User: Which surface of this helix-turn-helix transcriptional regulator does my nanobody cover?

Target: MQHRNLRAEMAREGITMVDLANFLNVRYATVNEKVNGKYRFYYDEALKIKNRFFPNQSLEYLFANDDSQSNTKESESHDYSAVR

Starting nanobody: QVQLQESGGGLVQAGGSLRLSCTTSGRTLAVLTMSWFRQAPGEEREFVGAINIVTDTTDYADSVKGRFTISRDNAKNTFYLQMNSLKTEDTAVYYCAAARLYDTRRPEDYQYWGQGTQVTVSS

In silico complex, binder last:
């Protein structure tokens, strides 16, 4: 489970995982695991990334995990679970 | 991919003031620290001050604290070094530098450097 839209926007803007790690003041391994979906981004982390690098993109778009949710729009009650 | 250009250097009497400018361009979104360094002939490059471009917090070397102020104008992509109460010891080439790290005083952490501007303080 990975954040495909976040990765695409990062590539488009030339922002690396190292850049995210430096910006969030966390270890590279932590960012790599979060971008690849092993661990969640906290809400404040996701908001910081959006506001700094991708202000014209919604949090929902950037941090979507789309594999199991493409056909169940109303049952996506936990899609903002990055808050915590 | 970040270009830095200093301006505003020159000759000034001790006790005087001078403002240096650093114009930035290119892919600056990953830059987290902007700094001023200086180098006198025959000496190593010395940290002067830095600004965290996310929080706008500043850090200064003890030798300039209270006399020098860093500020920026995002609309003009420009960082400033306001130098007051200048001393002959402040004579040096001043360099603007940018790092993709927060809050570092180490020259080796800065990936982007300007060409420098000469400041000369006469007694």
């Amino acid at each position: 489970m990975q954040h495909r839209n976040l990765r695409a926007e990062m590539a488009r803007e030339g922002i690396t995982m190292v850049d995210l790690a430096n910006f969030l003041n966390v270890r590279y391994a932590t960012v790599n695991e979060k971008v690849n979906g092993k661990y969640r981004f906290y809400y404040d982390e996701a908001l910081k990334i959006k506001n700094r690098f991708f202000p014209n993109q919604s949090l929902e778009y950037l941090f979507a995990n789309d594999d199991s949710q493409s056909n169940t729009k109303e049952s996506e009650s936990h899609d903002y679970s990055a808050v915590r | 991919q970040v270009q830095l250009q200093e301006s505003g250097g020159g000759l000034v009497q001790a006790g005087g003031s001078l403002r240096l400018s650093c114009t930035t361009s290119g892919r600056t979104l990953a830059v987290l620290t902007m700094s001023w360094f200086r180098q006198a002939p025959g000496e190593e490059r010395e940290f002067v001050g830095a600004i965290n471009i996310v929080t706008d917090t500043t850090d200064y070397a003890d030798s300039v604290k209270g006399r020098f102020t860093i500020s920026r104008d995002n609309a003009k992509n420009t960082f400033y070094l306001q130098m007051n109460s200048l001393k002959t010891e402040d004579t040096a080439v001043y360099y603007c530098a940018a790092a993709r790290l927060y809050d570092t005083r180490r020259p080796e952490d800065y990936q982007y450097w300007g060409q420098g501007t000469q400041v000369t303080v006469s007694s």

Reply: A mostly helical patch, including the target's E13, D19, N22, F23, R52 and F53. Numbering is sequential along each chain, not an antibody scheme. All structures and outcomes here are computed, not measured. Each variant is compared with its parent, the best design so far.

User: In CDR1, R27 hydrogen-bonds to target E13's backbone, while L29 touches target R52 and F53. What should R27→T/L29→Y do?

Reply: It is expected to diminish binding. No reliable pose emerges to show which replacement is responsible.

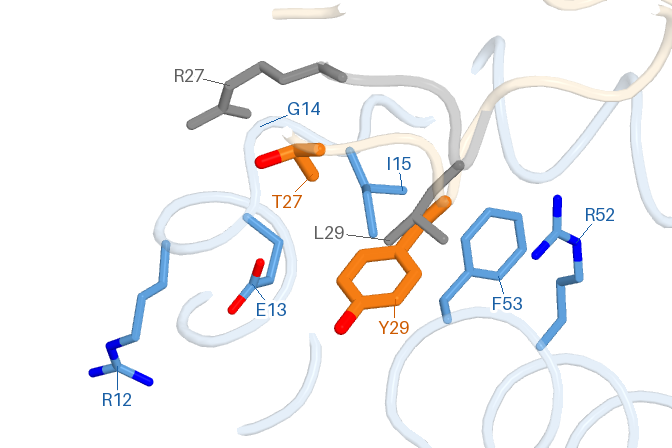
R27→T/L29→Y, with old side chains gray, new ones orange and target residues, including E13, R52 and F53, blue. The close-ups each come from a single predicted structure, whose polar contacts are dashed; the discussion ignores those that don't recur across predictions.

User: L32 in CDR1 rests against target N22 and F23, and L101 in CDR3 grazes that asparagine. Characterise L32→V/L101→T.

Reply: Very unfavourable: predicted binding suffers greatly. The pose is uncertain. Valine may be too short to reach target F23, but neither replacement is isolated.

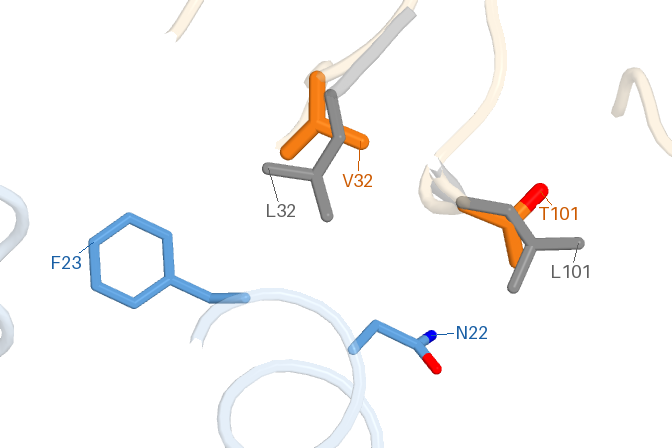
L32→V/L101→T laid onto the parent's pose, beside target N22 and F23.

User: L29 lies against target F53, and its backbone bonds to target R52. How does L29→R fare?

Reply: It fares better in the prediction and becomes the parent. Arginine keeps both contacts and reaches target P55, while binder R27 settles against target E13. The longer side chain probably covers more surface.

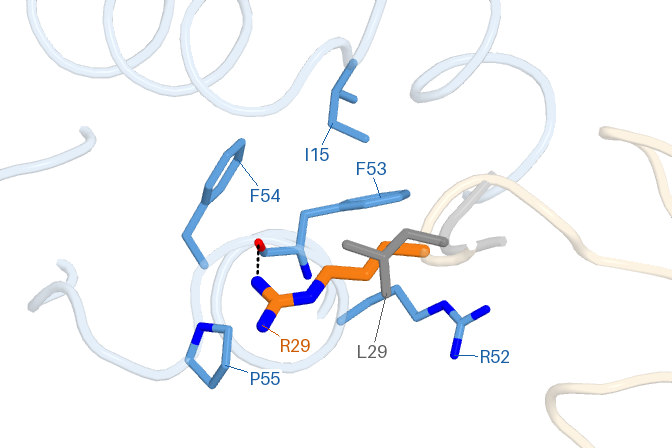
L29→R beside target R52, F53 and P55.

User: V31 in CDR1 bonds through its backbone to target R52. What is expected of V31→E?

Reply: Sharply diminished binding is expected, with no dependable pose. Glutamate could make the same backbone bond, so the contacts leave this unexplained.

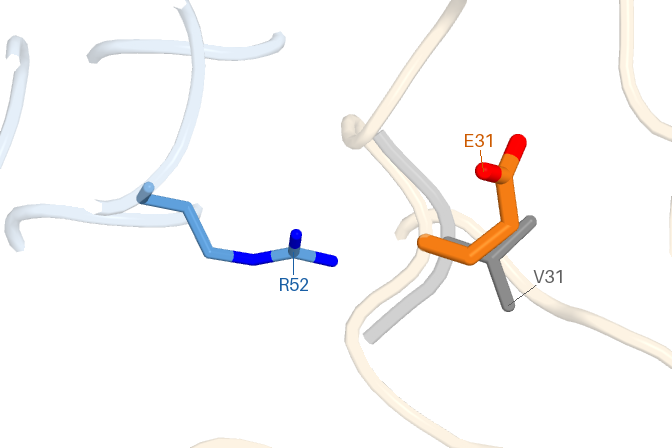
V31→E beside target R52.

User: I53 in CDR2 only brushes target R52. Characterise I53→D.

Reply: Favourable: modelled binding improves, and the replacement is carried forward. Aspartate forms a salt bridge with target R52, apparently turning a marginal contact into a useful charge pair.

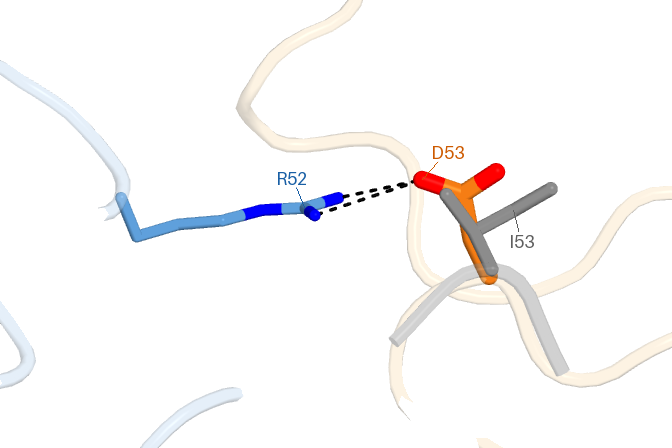
I53→D beside target R52.

User: R29 contacts target R52, F53 and P55. Y102 in CDR3 lies against target N22, F23 and N25, bonding to F23's backbone. How does R29→L/Y102→I fare?

Reply: Far worse, by prediction. Leucine loses target P55 and one bond to target R52, while isoleucine keeps only packing against target F23. Both replacements may contribute.

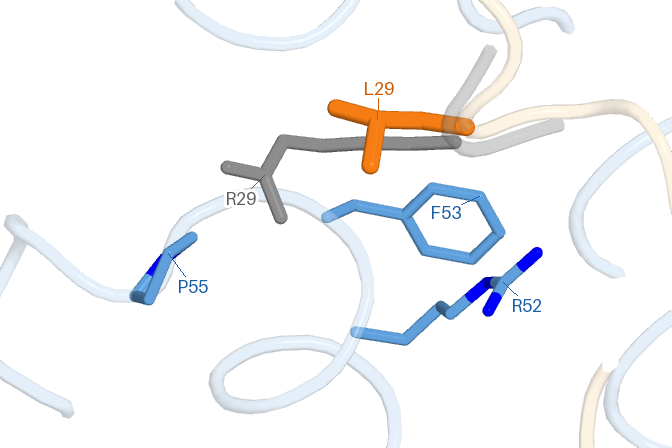
R29→L beside target R52, F53 and P55.

User: What should L32→Y do, given leucine's fit against target N22 and F23?

Reply: It is expected to weaken binding greatly. The nanobody cannot be placed with confidence; the aromatic ring may be too bulky for this spot.

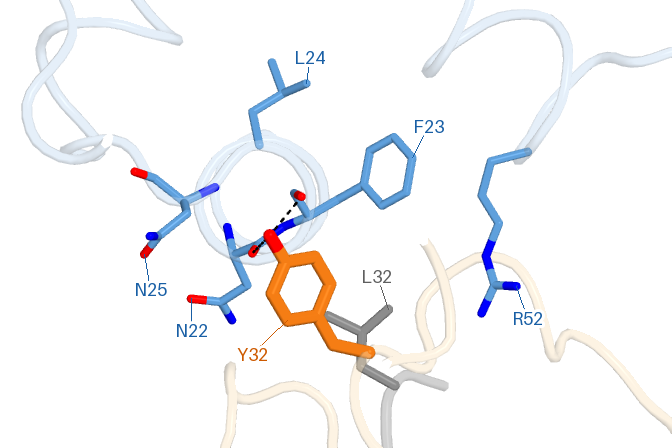
L32→Y near target N22, F23 and R52.

User: R100 in CDR3 forms a salt bridge with target D19 and hydrogen bonds with target G14 and N22. Characterise R100→Y.

Reply: Strongly unfavourable for predicted binding. Tyrosine retains only the bond from its backbone to target N22, so losing the charge probably matters. Contacts shift elsewhere, including a new bridge from binder R27 to target D19, without compensating.

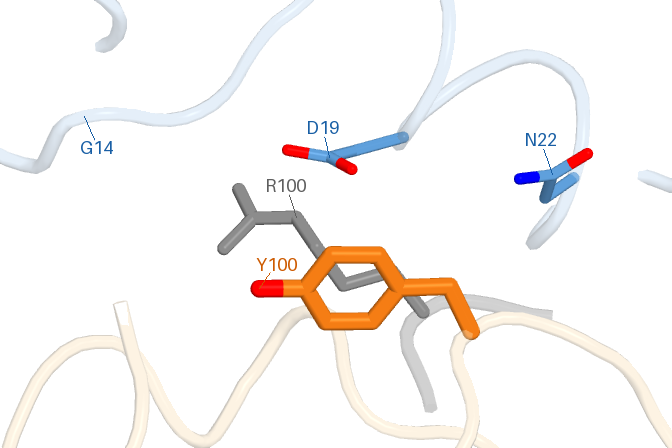
R100→Y beside target G14, D19 and N22.

User: Y102 spans target N22, F23 and N25. How does Y102→V fare?

Reply: It is predicted to fare far worse. Valine merely skims target N22. Its short, nonpolar side chain cannot bond to target F23's backbone, a likely part of the cost.

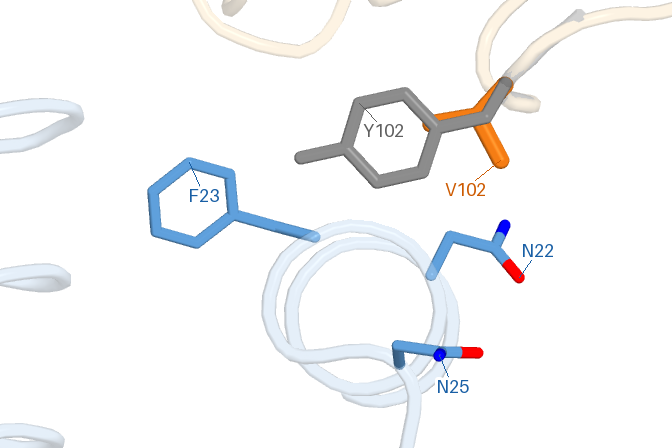
Y102→V beside target N22, F23 and N25.

User: Binder D53 pairs with target R52. What is the expected effect of D53→K?

Reply: Much weaker binding is expected. Lysine puts a positive charge beside that arginine, presumably exchanging attraction for repulsion.

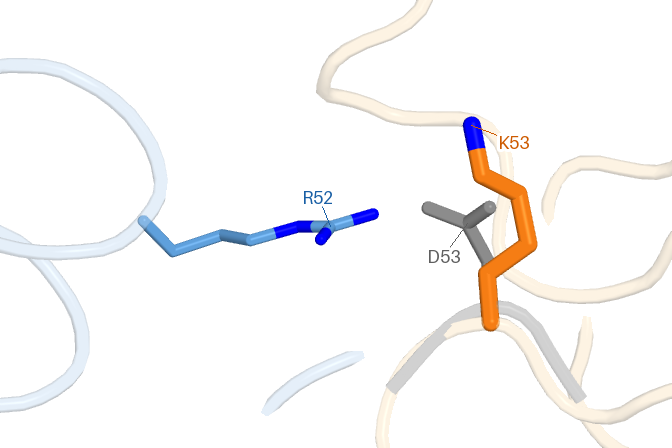
D53→K beside target R52.

User: R100 engages target G14, D19 and N22, and Y102 covers target N22, F23 and N25. Characterise R100→K/Y102→Q.

Reply: Favourable: computed binding improves, and both replacements join the parent. Lysine loses target G14 but keeps the other contacts, including the salt bridge. Glutamine bonds to the backbones of target N22 and F23, and one bond from binder R29 moves from target R52 to F53. The amide may suit this exposed backbone, though neither replacement can be credited alone.

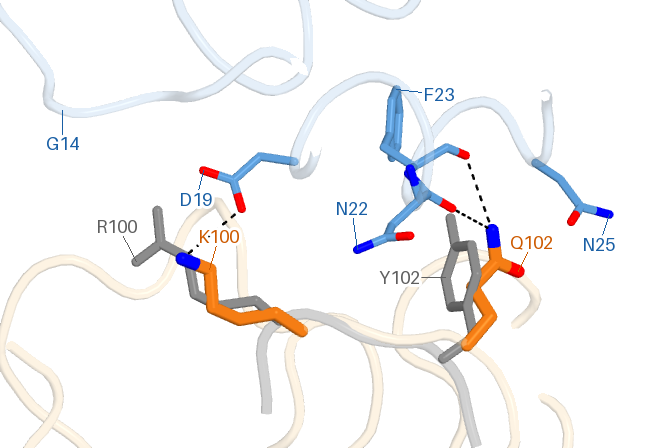
R100→K/Y102→Q beside target D19, N22 and F23.

User: Q102 holds the backbones of target N22 and F23. How does Q102→D fare?

Reply: Far worse in the prediction. Aspartate makes no lasting contact, probably because it is shorter and cannot donate hydrogen bonds to backbone carbonyls.

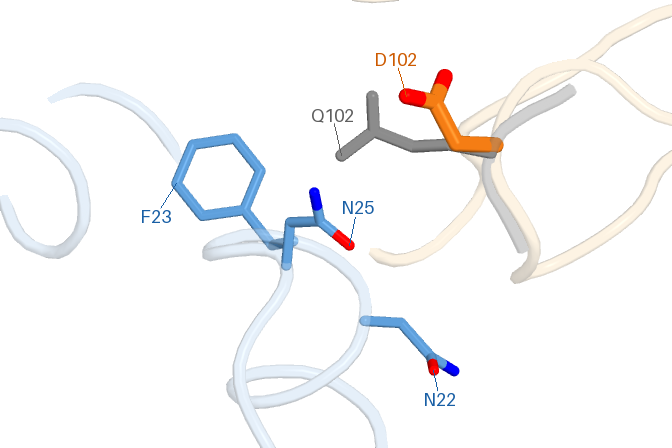
Q102→D beside target N22, F23 and N25.

User: T28 in CDR1 grazes target R52, the salt-bridge partner of binder D53. What should T28→F/D53→N do?

Reply: It is expected to diminish binding. Phenylalanine still only grazes the arginine, and asparagine bonds to it through the backbone. The missing bridge is a plausible cause, although phenylalanine may contribute.

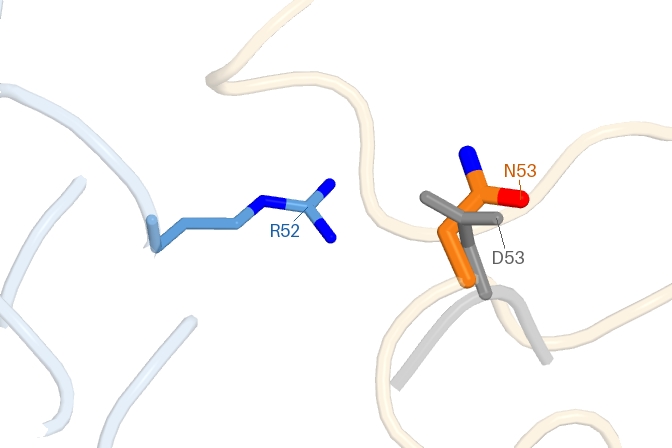
D53→N beside target R52.

User: R27 meets target E13 through packing, a hydrogen bond and a salt bridge. Characterise R27→K.

Reply: Neutral: predicted binding is essentially unaltered, and the parent stays. Lysine only brushes target R12 and E13, suggesting that arginine's contacts add little.

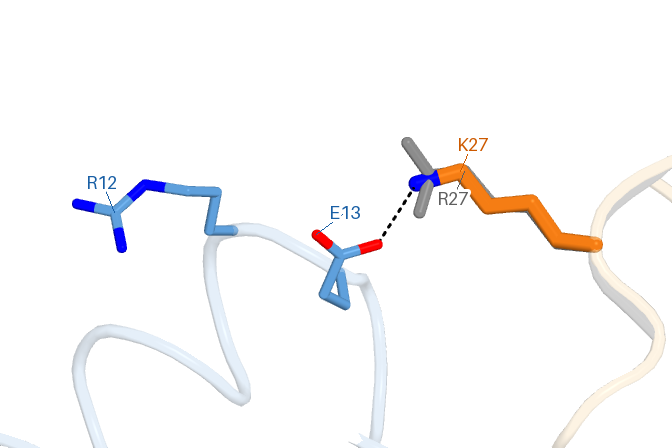
R27→K beside target R12 and E13.

User: How does D53→L fare, replacing the aspartate paired with target R52?

Reply: It is predicted to fare worse. Leucine hardly reaches the arginine and offers no charge, which again points to the salt bridge's value.

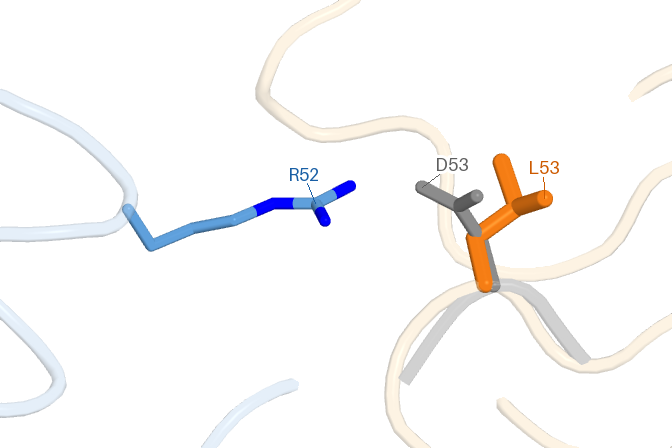
D53→L beside target R52.

User: K100 pairs with target D19 and bonds to target N22, which L101 lightly touches. What should K100→V/L101→V do?

Reply: It is expected to reduce binding sharply. Both contacts with target N22 survive, but the salt bridge goes, as does binder R27's packing against target E13. Charge loss would fit the earlier tyrosine result at 100, though two residues change here.

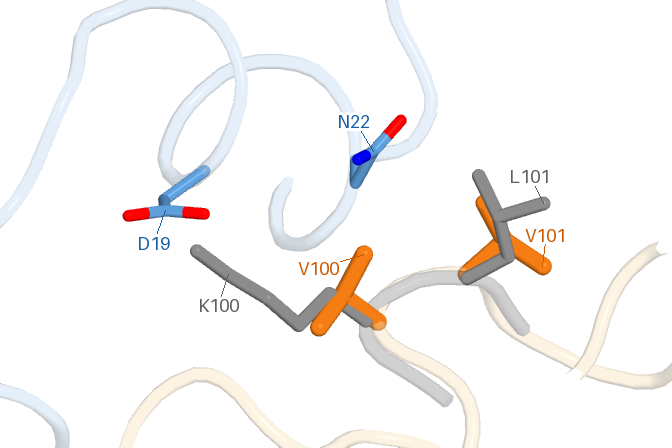
K100→V/L101→V beside target D19 and N22.

User: Characterise R27→H, where arginine engages target E13.

Reply: Neutral: modelled binding is about the same, so the parent keeps arginine. Histidine has no persistent target contact, further suggesting that this position carries little weight.

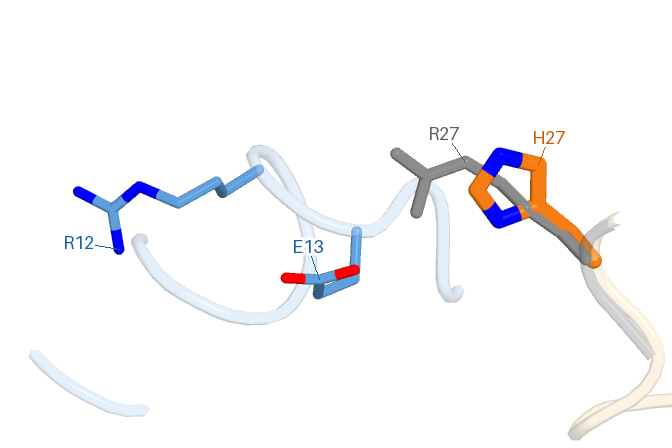
R27→H beside target R12 and E13.

User: R29 bonds to target R52 and F53 and lies along target F53 and P55. How does R29→W fare?

Reply: Far worse, by prediction. Tryptophan lies against target G14, I15, D19 and F53, giving up P55 and the bond to F53's backbone, while binder A30 loses target D19. The ring may crowd its neighbours despite making new contacts.

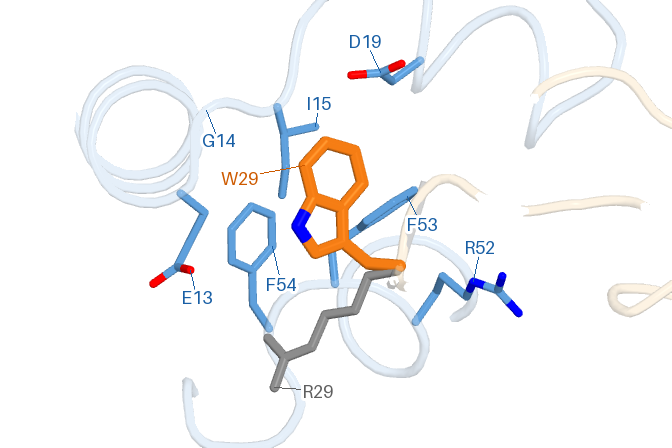
R29→W near target G14, I15, D19 and F53.

User: L32 sits against target N22 and F23. What is expected of L32→D?

Reply: Greatly diminished binding is expected, with no trustworthy pose. Burying a charge against target F23's nonpolar ring is probably costly.

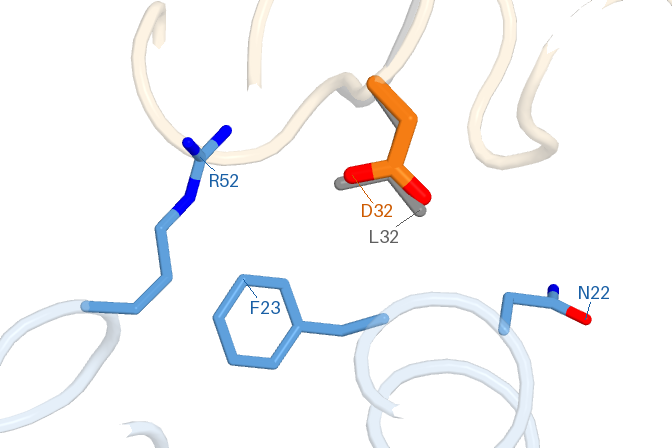
L32→D laid onto the parent's pose, near target N22, F23 and R52.

User: Which design ranks best overall?

Reply: The one carrying L29→R/I53→D/R100→K/Y102→Q. It ranks far above the start, with a moderately confident predicted interface.

Its sequence: QVQLQESGGGLVQAGGSLRLSCTTSGRTRAVLTMSWFRQAPGEEREFVGAINDVTDTTDYADSVKGRFTISRDNAKNTFYLQMNSLKTEDTAVYYCAAAKLQDTRRPEDYQYWGQGTQVTVSS

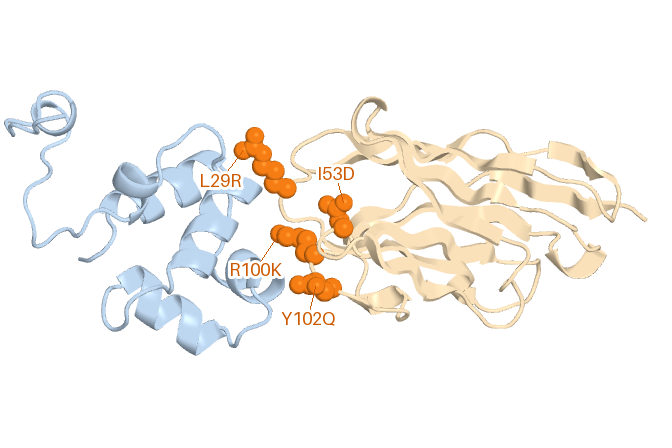
The final complex, with the target pale blue, the binder pale orange and side chains that differ from the start as orange spheres.

User: What does this target want from a binder?

Reply: The predictions favour two charge pairs: aspartate at binder position 53 for target R52, and lysine or arginine at 100 for target D19. They also favour leucine at 32 against target F23, arginine at 29 reaching target F53 and P55, and a long hydrogen-bond donor at 102 for the target backbone, with glutamine alongside K100 ranking best. Binder position 27 tolerates lysine or histidine.

On the binder, they argue against neutral or positive residues at 53, uncharged ones at 100, bulky aromatics at 29 or 32, acids at 31, 32 or 102, and short nonpolar side chains at 102.